Scientist: The target is an NADP(+)-dependent hydrogen dehydrogenase from an Erysipelotrichaceae bacterium, possibly just one domain of it. The site spans helices, strands and loops, with several acidic side chains.

The target sequence is MRDSDKDYRVVVGMATCGIAAGARPVLNRLVEETSKNNYSCVVTQTGCIGLCVYEPIVEVFDKDGNKATYVHVDPEKAAVILRRHIGNGEIVEEYTIDSMKK

The starting nanobody is QVQLVESGGGLVQAGGSLRLSCAASGSISSFNYMGWYRQAPGKQREVVATSSRSGNAYYADSVKGRFTISRDNDKNTVDLQMNNLKPEDTADYYCRAVVYISDYSREEYWGQGTQVTVSS

Predicted structure:
């Protein structure tokens, strides 16, 4: 179920490894902050993203096909992602999977 | 190459109004975000207001209700209407524009700044 009027889709990986790594509190914080601050995004969950060593994983998509993959996300980082990426257009590079590959 | 040129700054008395304008020139036809930041002497630069390409606006708490951001995507401009100005709004104001390249890899551009001074 999607809200096509929103600018972003925020997806939390909720496979078994994600849940064990703490994805539920992350999902809950994303929903809470989105509602409280009226961010232009839909928060959803998905199954296995295939990157279990990086859980909890949060992916941010827009309508142009851009994707950012945030890793080792906790509830406080989730709030920062919403404010900086979706509010201010400032990708949180230090939380991205690409920052870990260096 | 992209250049951002700010205009509209100046000296105004408290309670007054100013309108800042930023025009982007160059090869980029659409920015994912355009916005305004400010820096007072001795302080860190801070966000004032941003506008996504779809028109969703976000404001710092200190300016909500007094400032309005607007953009014209066809002209690649972003304006900041500043009403009920206070001395604490005194700062250099910078325009910022962002384009996403691939998976939020981005190019960001900053203007040279325009000074706003609000006297009491």
């Amino acid at each position: 179920m999607r809200d096509s009027d929103k600018d972003y889709r925020v997806v939390v990986g909720m496979a078994t490894c994600g849940i064990a790594a703490g994805a539920r509190p992350v999902l809950n914080r994303l929903v809470e902050e989105t509602s409280k601050n009226n961010y232009s995004c839909v928060v959803t969950q998905t199954g296995c993203i295939g990157l279990c060593v990086y859980e909890p994983i949060v992916e941010v998509f827009d309508k142009d096909g851009n994707k950012a993959t945030y890793v080792h996300v906790d509830p406080e980082k989730a709030a920062v992602i919403l404010r900086r990426h979706i509010g201010n257009g400032e990708i949180v590079e230090e939380y991205t999977i690409d920052s870990m590959k260096k | 190459q992209v250049q951002l040129v700010e205009s509209g700054g100046g000296l105004v008395q408290a309670g007054g109004s100013l309108r800042l304008s930023c025009a982007a020139s160059g090869s980029i036809s659409s920015f994912n975000y355009m916005g305004w930041y400010r820096q007072a002497p001795g302080k860190q630069r801070e966000v004032v207001a941003t506008s996504s390409r779809s028109g969703n606006a976000y404001y710092a708490d200190s300016v909500k209700g007094r400032f309005t951001i607007s953009r014209d995507n066809d002209k690649n401009t972003v304006d900041l209407q500043m009403n009920n100005l206070k001395p604490e709004d005194t700062a250099d104001y910078y325009c910022r524009a962002v384009v996403y390249i691939s998976d939020y890899s981005r190019e960001e551009y900053w203007g040279q700044g325009t000074q706003v001074t609000v006297s009491s």

Colleague: All structures and outcomes here are computed, with no experimental check. Numbering runs sequentially along each chain, without an antibody scheme.

Scientist: Round one makes the replacements Y33M and I101P. In the binder's CDR1, Tyr33 hydrogen-bonds to target Tyr8 and the Ile86 backbone, and packs against Tyr8, Asn88 and Gly89. Ile101, in CDR3, has no lasting contact. What happens?

Colleague: Predicted binding is greatly reduced, with no reliable pose. Methionine lacks the ring and hydroxyl, and proline may distort CDR3; either could be responsible.

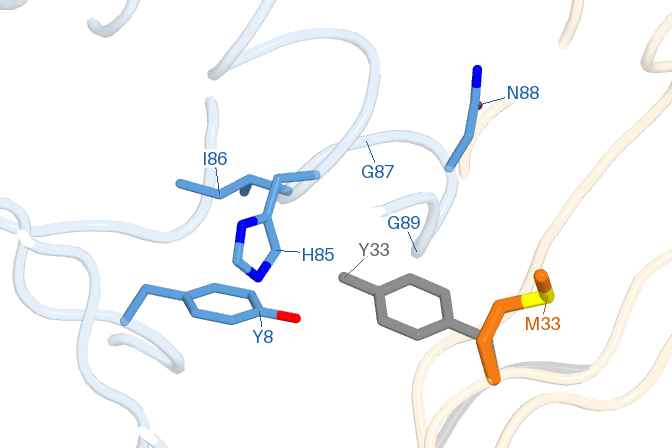
Y33M overlaid on the earlier pose near target Tyr8 and Asn88, with the old side chain gray, the new orange and target residues blue. Throughout, dashed lines are the polar contacts of just the one model drawn; only those that persist from model to model count as bonds in the text.

Scientist: What about S52T, N56R and Y58N in CDR2? Ser52 hydrogen-bonds to target Asp7, Asn56 to Asp7 and Ser40, and Tyr58 rests against Tyr39 and Gly87.

Colleague: This is predicted to bind far worse, and its placement is uncertain. Changing three neighbors probably disrupts the loop's fit.

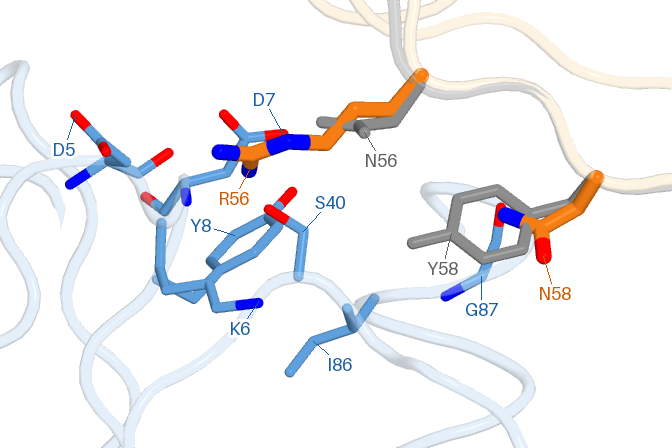
Y58N and N56R overlaid on the earlier pose near target Asp7, Ser40 and Gly87.

Scientist: Next come Y33D and Y58W, at the two tyrosines touching target Tyr8 and Tyr39, respectively.

Colleague: Predicted affinity decreases sharply, with no dependable pose. Aspartate brings negative charge to an acidic site, while tryptophan may be too bulky.

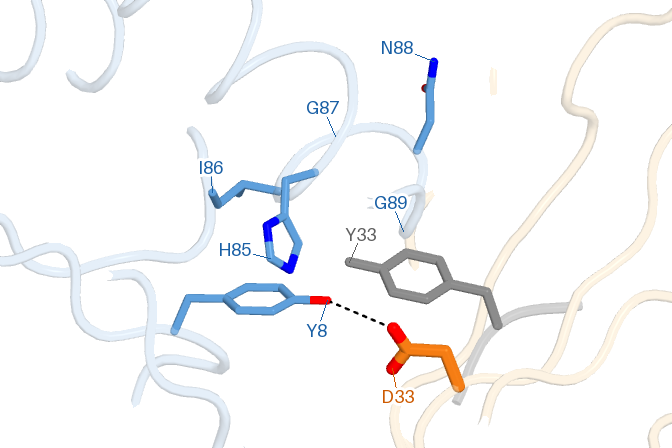
Y33D beside target Tyr8 and the stretch from His85 to Gly89.

Scientist: And S52T alone, at the serine bonded to target Asp7?

Colleague: Predicted binding is severely reduced, without a settled pose. Threonine keeps the hydroxyl, so its extra methyl probably crowds the spot or favors another orientation. That could also account for round two.

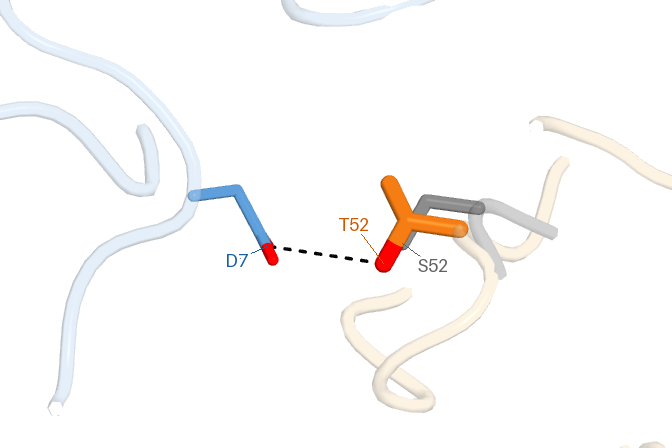
S52T beside target Asp7.

Scientist: Round five pairs D103Y with R106D in CDR3. Asp103 hydrogen-bonds to target Asn66 and the Lys67 backbone; Arg106 lies against Ile91.

Colleague: It is predicted to bind much worse, with no clear pose. Added bulk or the charge reversal might be responsible. The starting sequence remains the working design.

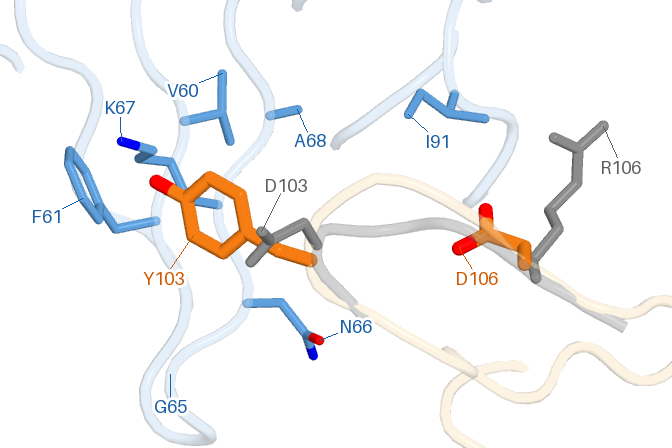
D103Y and R106D overlaid on the earlier pose near target Asn66, Lys67 and Ile91.

Scientist: How about S30R, Y33H and Y58Q? Ser30 has no stable partner, while the tyrosines still touch target Tyr8 and Tyr39.

Colleague: Predicted binding is improved, and all three enter the working design. His33 keeps the old contacts and adds a hydrogen bond to the target's Gly87 backbone. Gln58 retains its packing and bonds to the target's Asn37 backbone, while Arg30 finds no partner. Binder Asn32 and Thr50 gain bonds to target Asp62 and Asn88. A smaller polar ring may seat better, but the credit is shared.

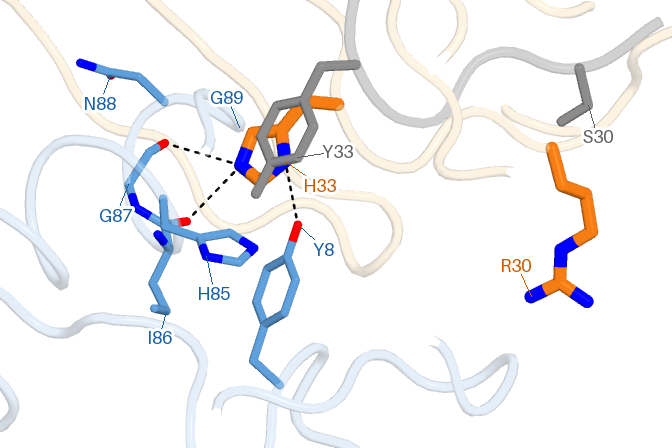
Y33H and S30R, with target Tyr8 and His85 through Gly89.

Scientist: Then R30S, H33Y and D103S? Arg30 is unengaged, His33 lies against target Tyr8, and Asp103 holds Lys67.

Colleague: Predicted affinity decreases greatly. Tyr33 still meets target Tyr8 and Ser103 still holds Lys67, but the bonds just gained by binder His33, Asn32 and Thr50 disappear. Others form, so the contacts don't readily explain so large a drop.

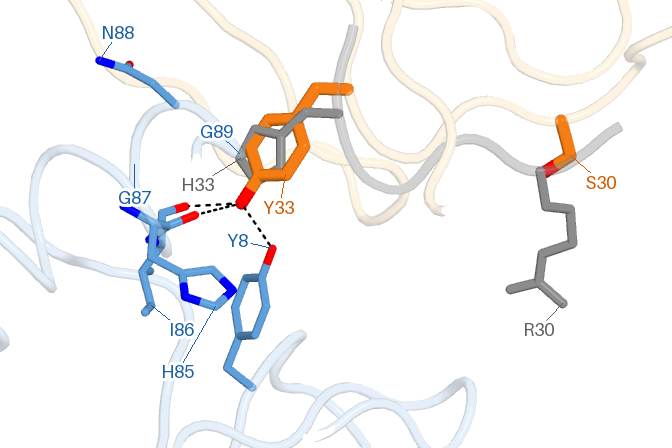
H33Y and R30S, with target Tyr8 and His85 through Gly89.

Scientist: Round eight is T50H, R53N and D103I. Thr50 bonds to target Asn88 and the Gly87 backbone, Arg53 forms a salt bridge with Asp64, and Asp103 touches Lys67.

Colleague: Predicted binding is strongly reduced, and no convincing pose emerges. Crowding at position 50, the lost charge pair or the nonpolar isoleucine could each contribute.

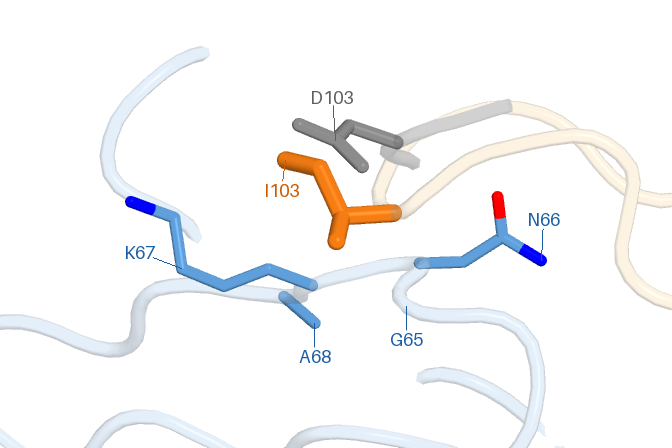
D103I overlaid on the earlier pose near target Asn66, Lys67 and Ala68.

Scientist: What of Y100R and S102M in CDR3? Tyr100 packs against target Tyr8, Asp62, Asn66 and Ile91, with hydrogen bonds to Asn66 and Gly89. Ser102 only grazes Asn66.

Colleague: The pair is predicted to bind better and is carried forward. Arg100 merely brushes target Asn66, but Met102 packs against it, and binder Ile101 now reaches target His85, Gly89 and Ile91. Asp103 lets go of target Lys67. The loop seems to rearrange, putting its nonpolar side chains to use.

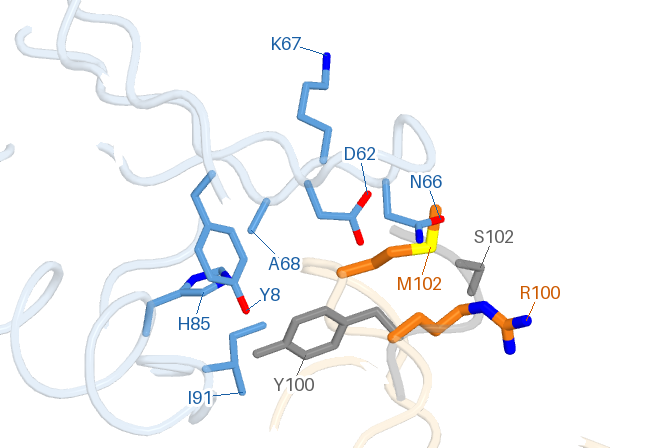
Y100R and S102M near target Tyr8, Asn66 and Ile91.

Scientist: Next is V98Q, where the CDR3 valine hardly reaches target Gly89.

Colleague: Predicted affinity increases, so Gln98 joins the working design. It hydrogen-bonds to the target's Gly89 backbone, and binder Asp103 regains target Lys67. The longer, polar side chain probably helps by satisfying a backbone group that valine cannot.

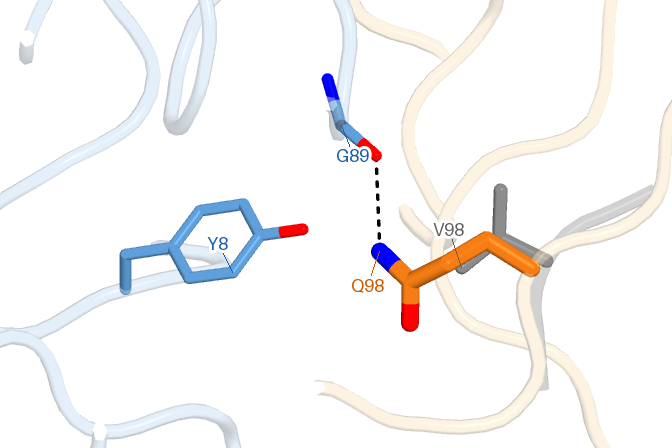
V98Q near target Tyr8 and Gly89.

Scientist: And R30K, T50L and R53E? Both arginines now form salt bridges with target Asp64, and Thr50 bonds to Gly87 and Asn88.

Colleague: That is predicted to bind far worse, with no trustworthy pose. Glutamate would likely repel target Asp64, and leucine has no hydroxyl. Lysine's own effect is unknown.

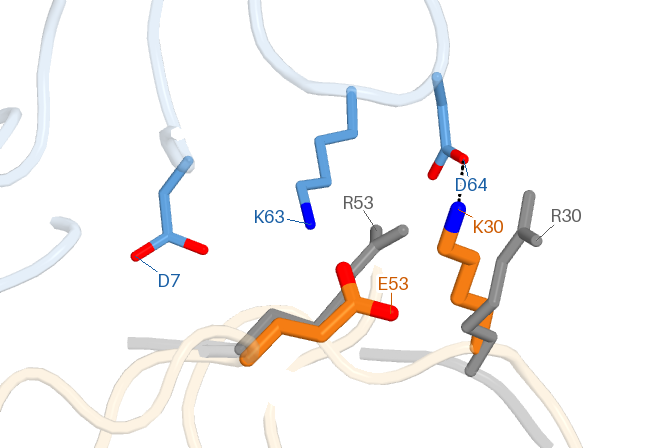
R53E and R30K near target Asp7, Lys63 and Asp64.

Scientist: Round twelve combines S54L and D103G. Ser54 bonds to target Asp7 through both backbone and side chain. Asp103 lies along Lys67, Ala68 and Thr69, hydrogen-bonding to the first and last, close to Asp98's like charge.

Colleague: Predicted binding is greatly reduced. Leu54 touches target Lys63 instead, Gly103 holds nothing, and binder Asn32 loses target Asp62. The lost hydrogen bonds probably outweigh any relief from repulsion.

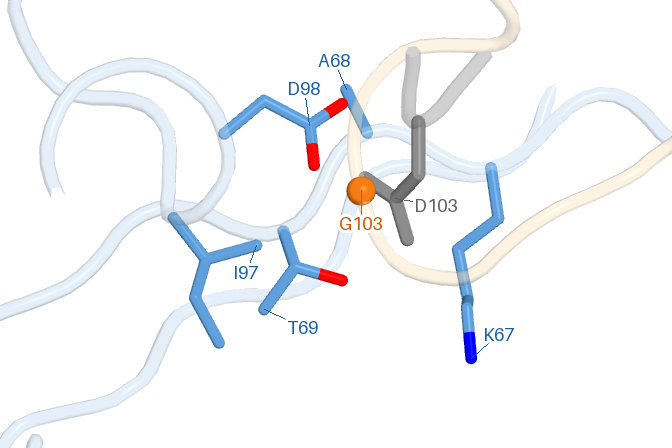
D103G beside target Lys67, Ala68, Thr69 and Asp98.

Scientist: What about S54I, M102N and R106L? Ser54 holds target Asp7, Met102 rests on Asn66, and Arg106 touches Ile91 while forming salt bridges with Glu93 and Asp98.

Colleague: Predicted affinity decreases steeply, leaving the pose unresolved. Nonpolar side chains probably serve those acidic partners poorly, and asparagine may pack less well than methionine.

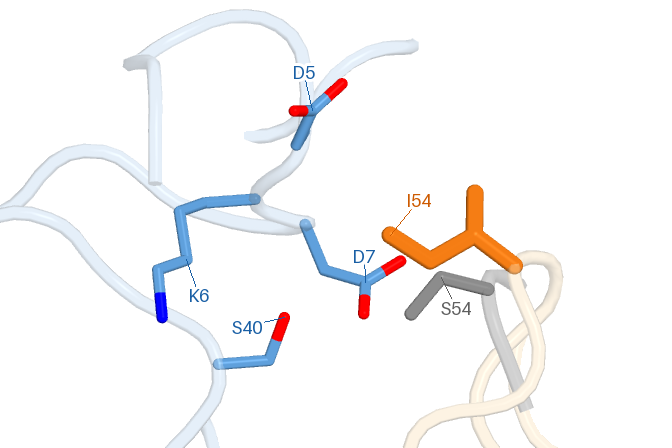
S54I near target Asp7 and Ser40.

Scientist: Then N32R and D103R? Asn32 bonds to target Asp62, and Asp103 follows the Lys67 to Thr69 strand.

Colleague: Predicted binding is much reduced. Arg32 and Arg103 form salt bridges with target Asp64 and Asp98, but the Asp62 and strand contacts vanish, as does binder Arg53's bridge to Asp64. The new charge pairs apparently cannot compensate.

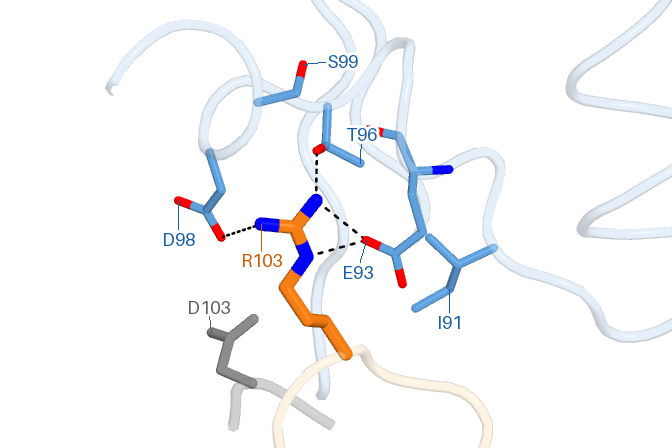
D103R near target Glu93 and Asp98, with the old binder overlaid on the new pose.

Scientist: Round fifteen brings N32E, N56S and Y104D. Asn32 holds target Asp62, Asn56 touches Ser40 and bonds to the Asn38 backbone, and Tyr104 packs against Asp98, bonding to it through its own backbone.

Colleague: It is predicted to bind far worse, with no reliable placement. Both new acids would sit near target aspartates, suggesting repulsion, and serine may be too short.

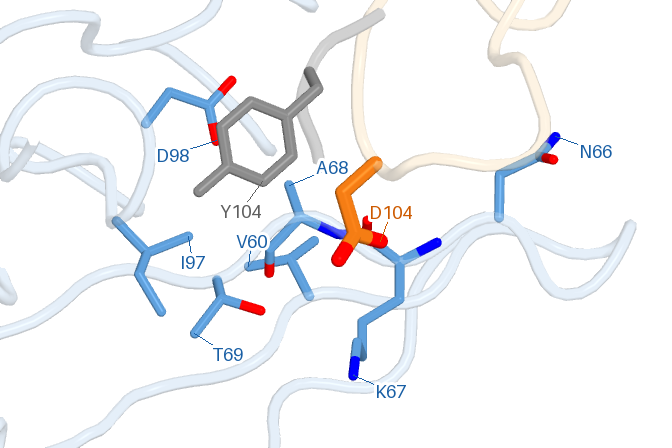
Y104D overlaid on the earlier pose near target Ala68, Ile97 and Asp98.

Scientist: How do R96H and R106L fare? In CDR3, Arg96 bonds to the backbone of target Asn88 and Gly89, while Arg106 pairs with Glu93 and Asp98.

Colleague: Predicted affinity decreases heavily, and the pose is uncertain. Histidine probably lacks the reach, and leucine cannot form salt bridges.

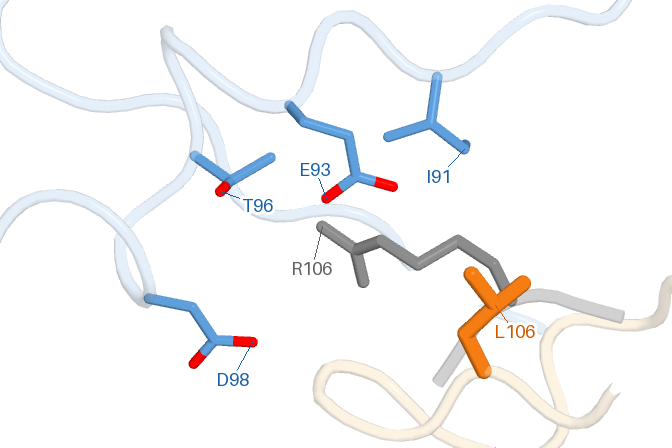
R106L near target Ile91, Glu93 and Asp98.

Scientist: And Q98Y, at the glutamine bonded to the target's Gly89 backbone?

Colleague: Predicted binding is reduced. Tyr98 packs against target Gly89 and Glu90 without that hydrogen bond, and binder Arg96 loses its own bond to Gly89. Together with the valine result, this suggests the bond matters more than bulk.

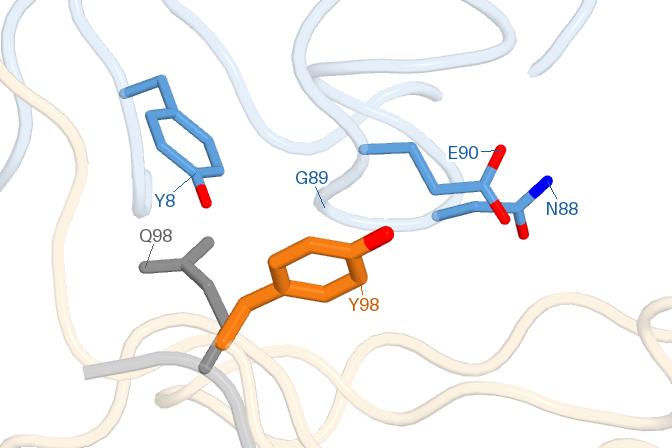
Q98Y near target Asn88, Gly89 and Glu90.

Scientist: Which design is best overall?

Colleague: The one from round ten, carrying S30R, Y33H, Y58Q, V98Q, Y100R and S102M. It is predicted to bind far better than the start, with a confidently modelled interface.

Its sequence is QVQLVESGGGLVQAGGSLRLSCAASGSISRFNHMGWYRQAPGKQREVVATSSRSGNAQYADSVKGRFTISRDNDKNTVDLQMNNLKPEDTADYYCRAQVRIMDYSREEYWGQGTQVTVSS

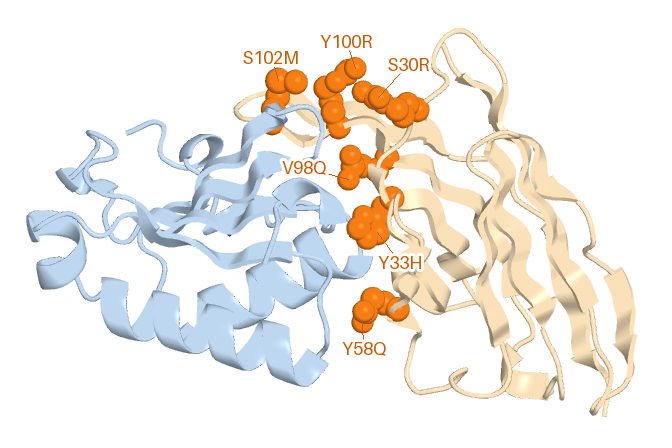
The final complex, with the target pale blue, the binder pale orange and side chains differing from the start as orange spheres.

Scientist: So what does this target want?

Colleague: The predictions favor hydrogen bonds to its backbone from Ile86 to Gly89, supplied by binder His33, Thr50, Arg96 and Gln98. They favor small serines at 52 and 54 against target Asp7, and arginines at 30, 53 and 106 facing Asp64, Glu93 and Asp98. Binder Asn32 and Tyr37 bond to target Asp62 and Glu90, Ile101 and Met102 provide nonpolar packing, and Asp103 follows the target's strand.

They disfavor threonine at 52 and tyrosine at 98, the clearest warnings because each comes alone. Combined replacements also argue against acids facing target acids, nonpolar side chains in place of polar anchors, and salt bridges gained at the cost of existing hydrogen bonds.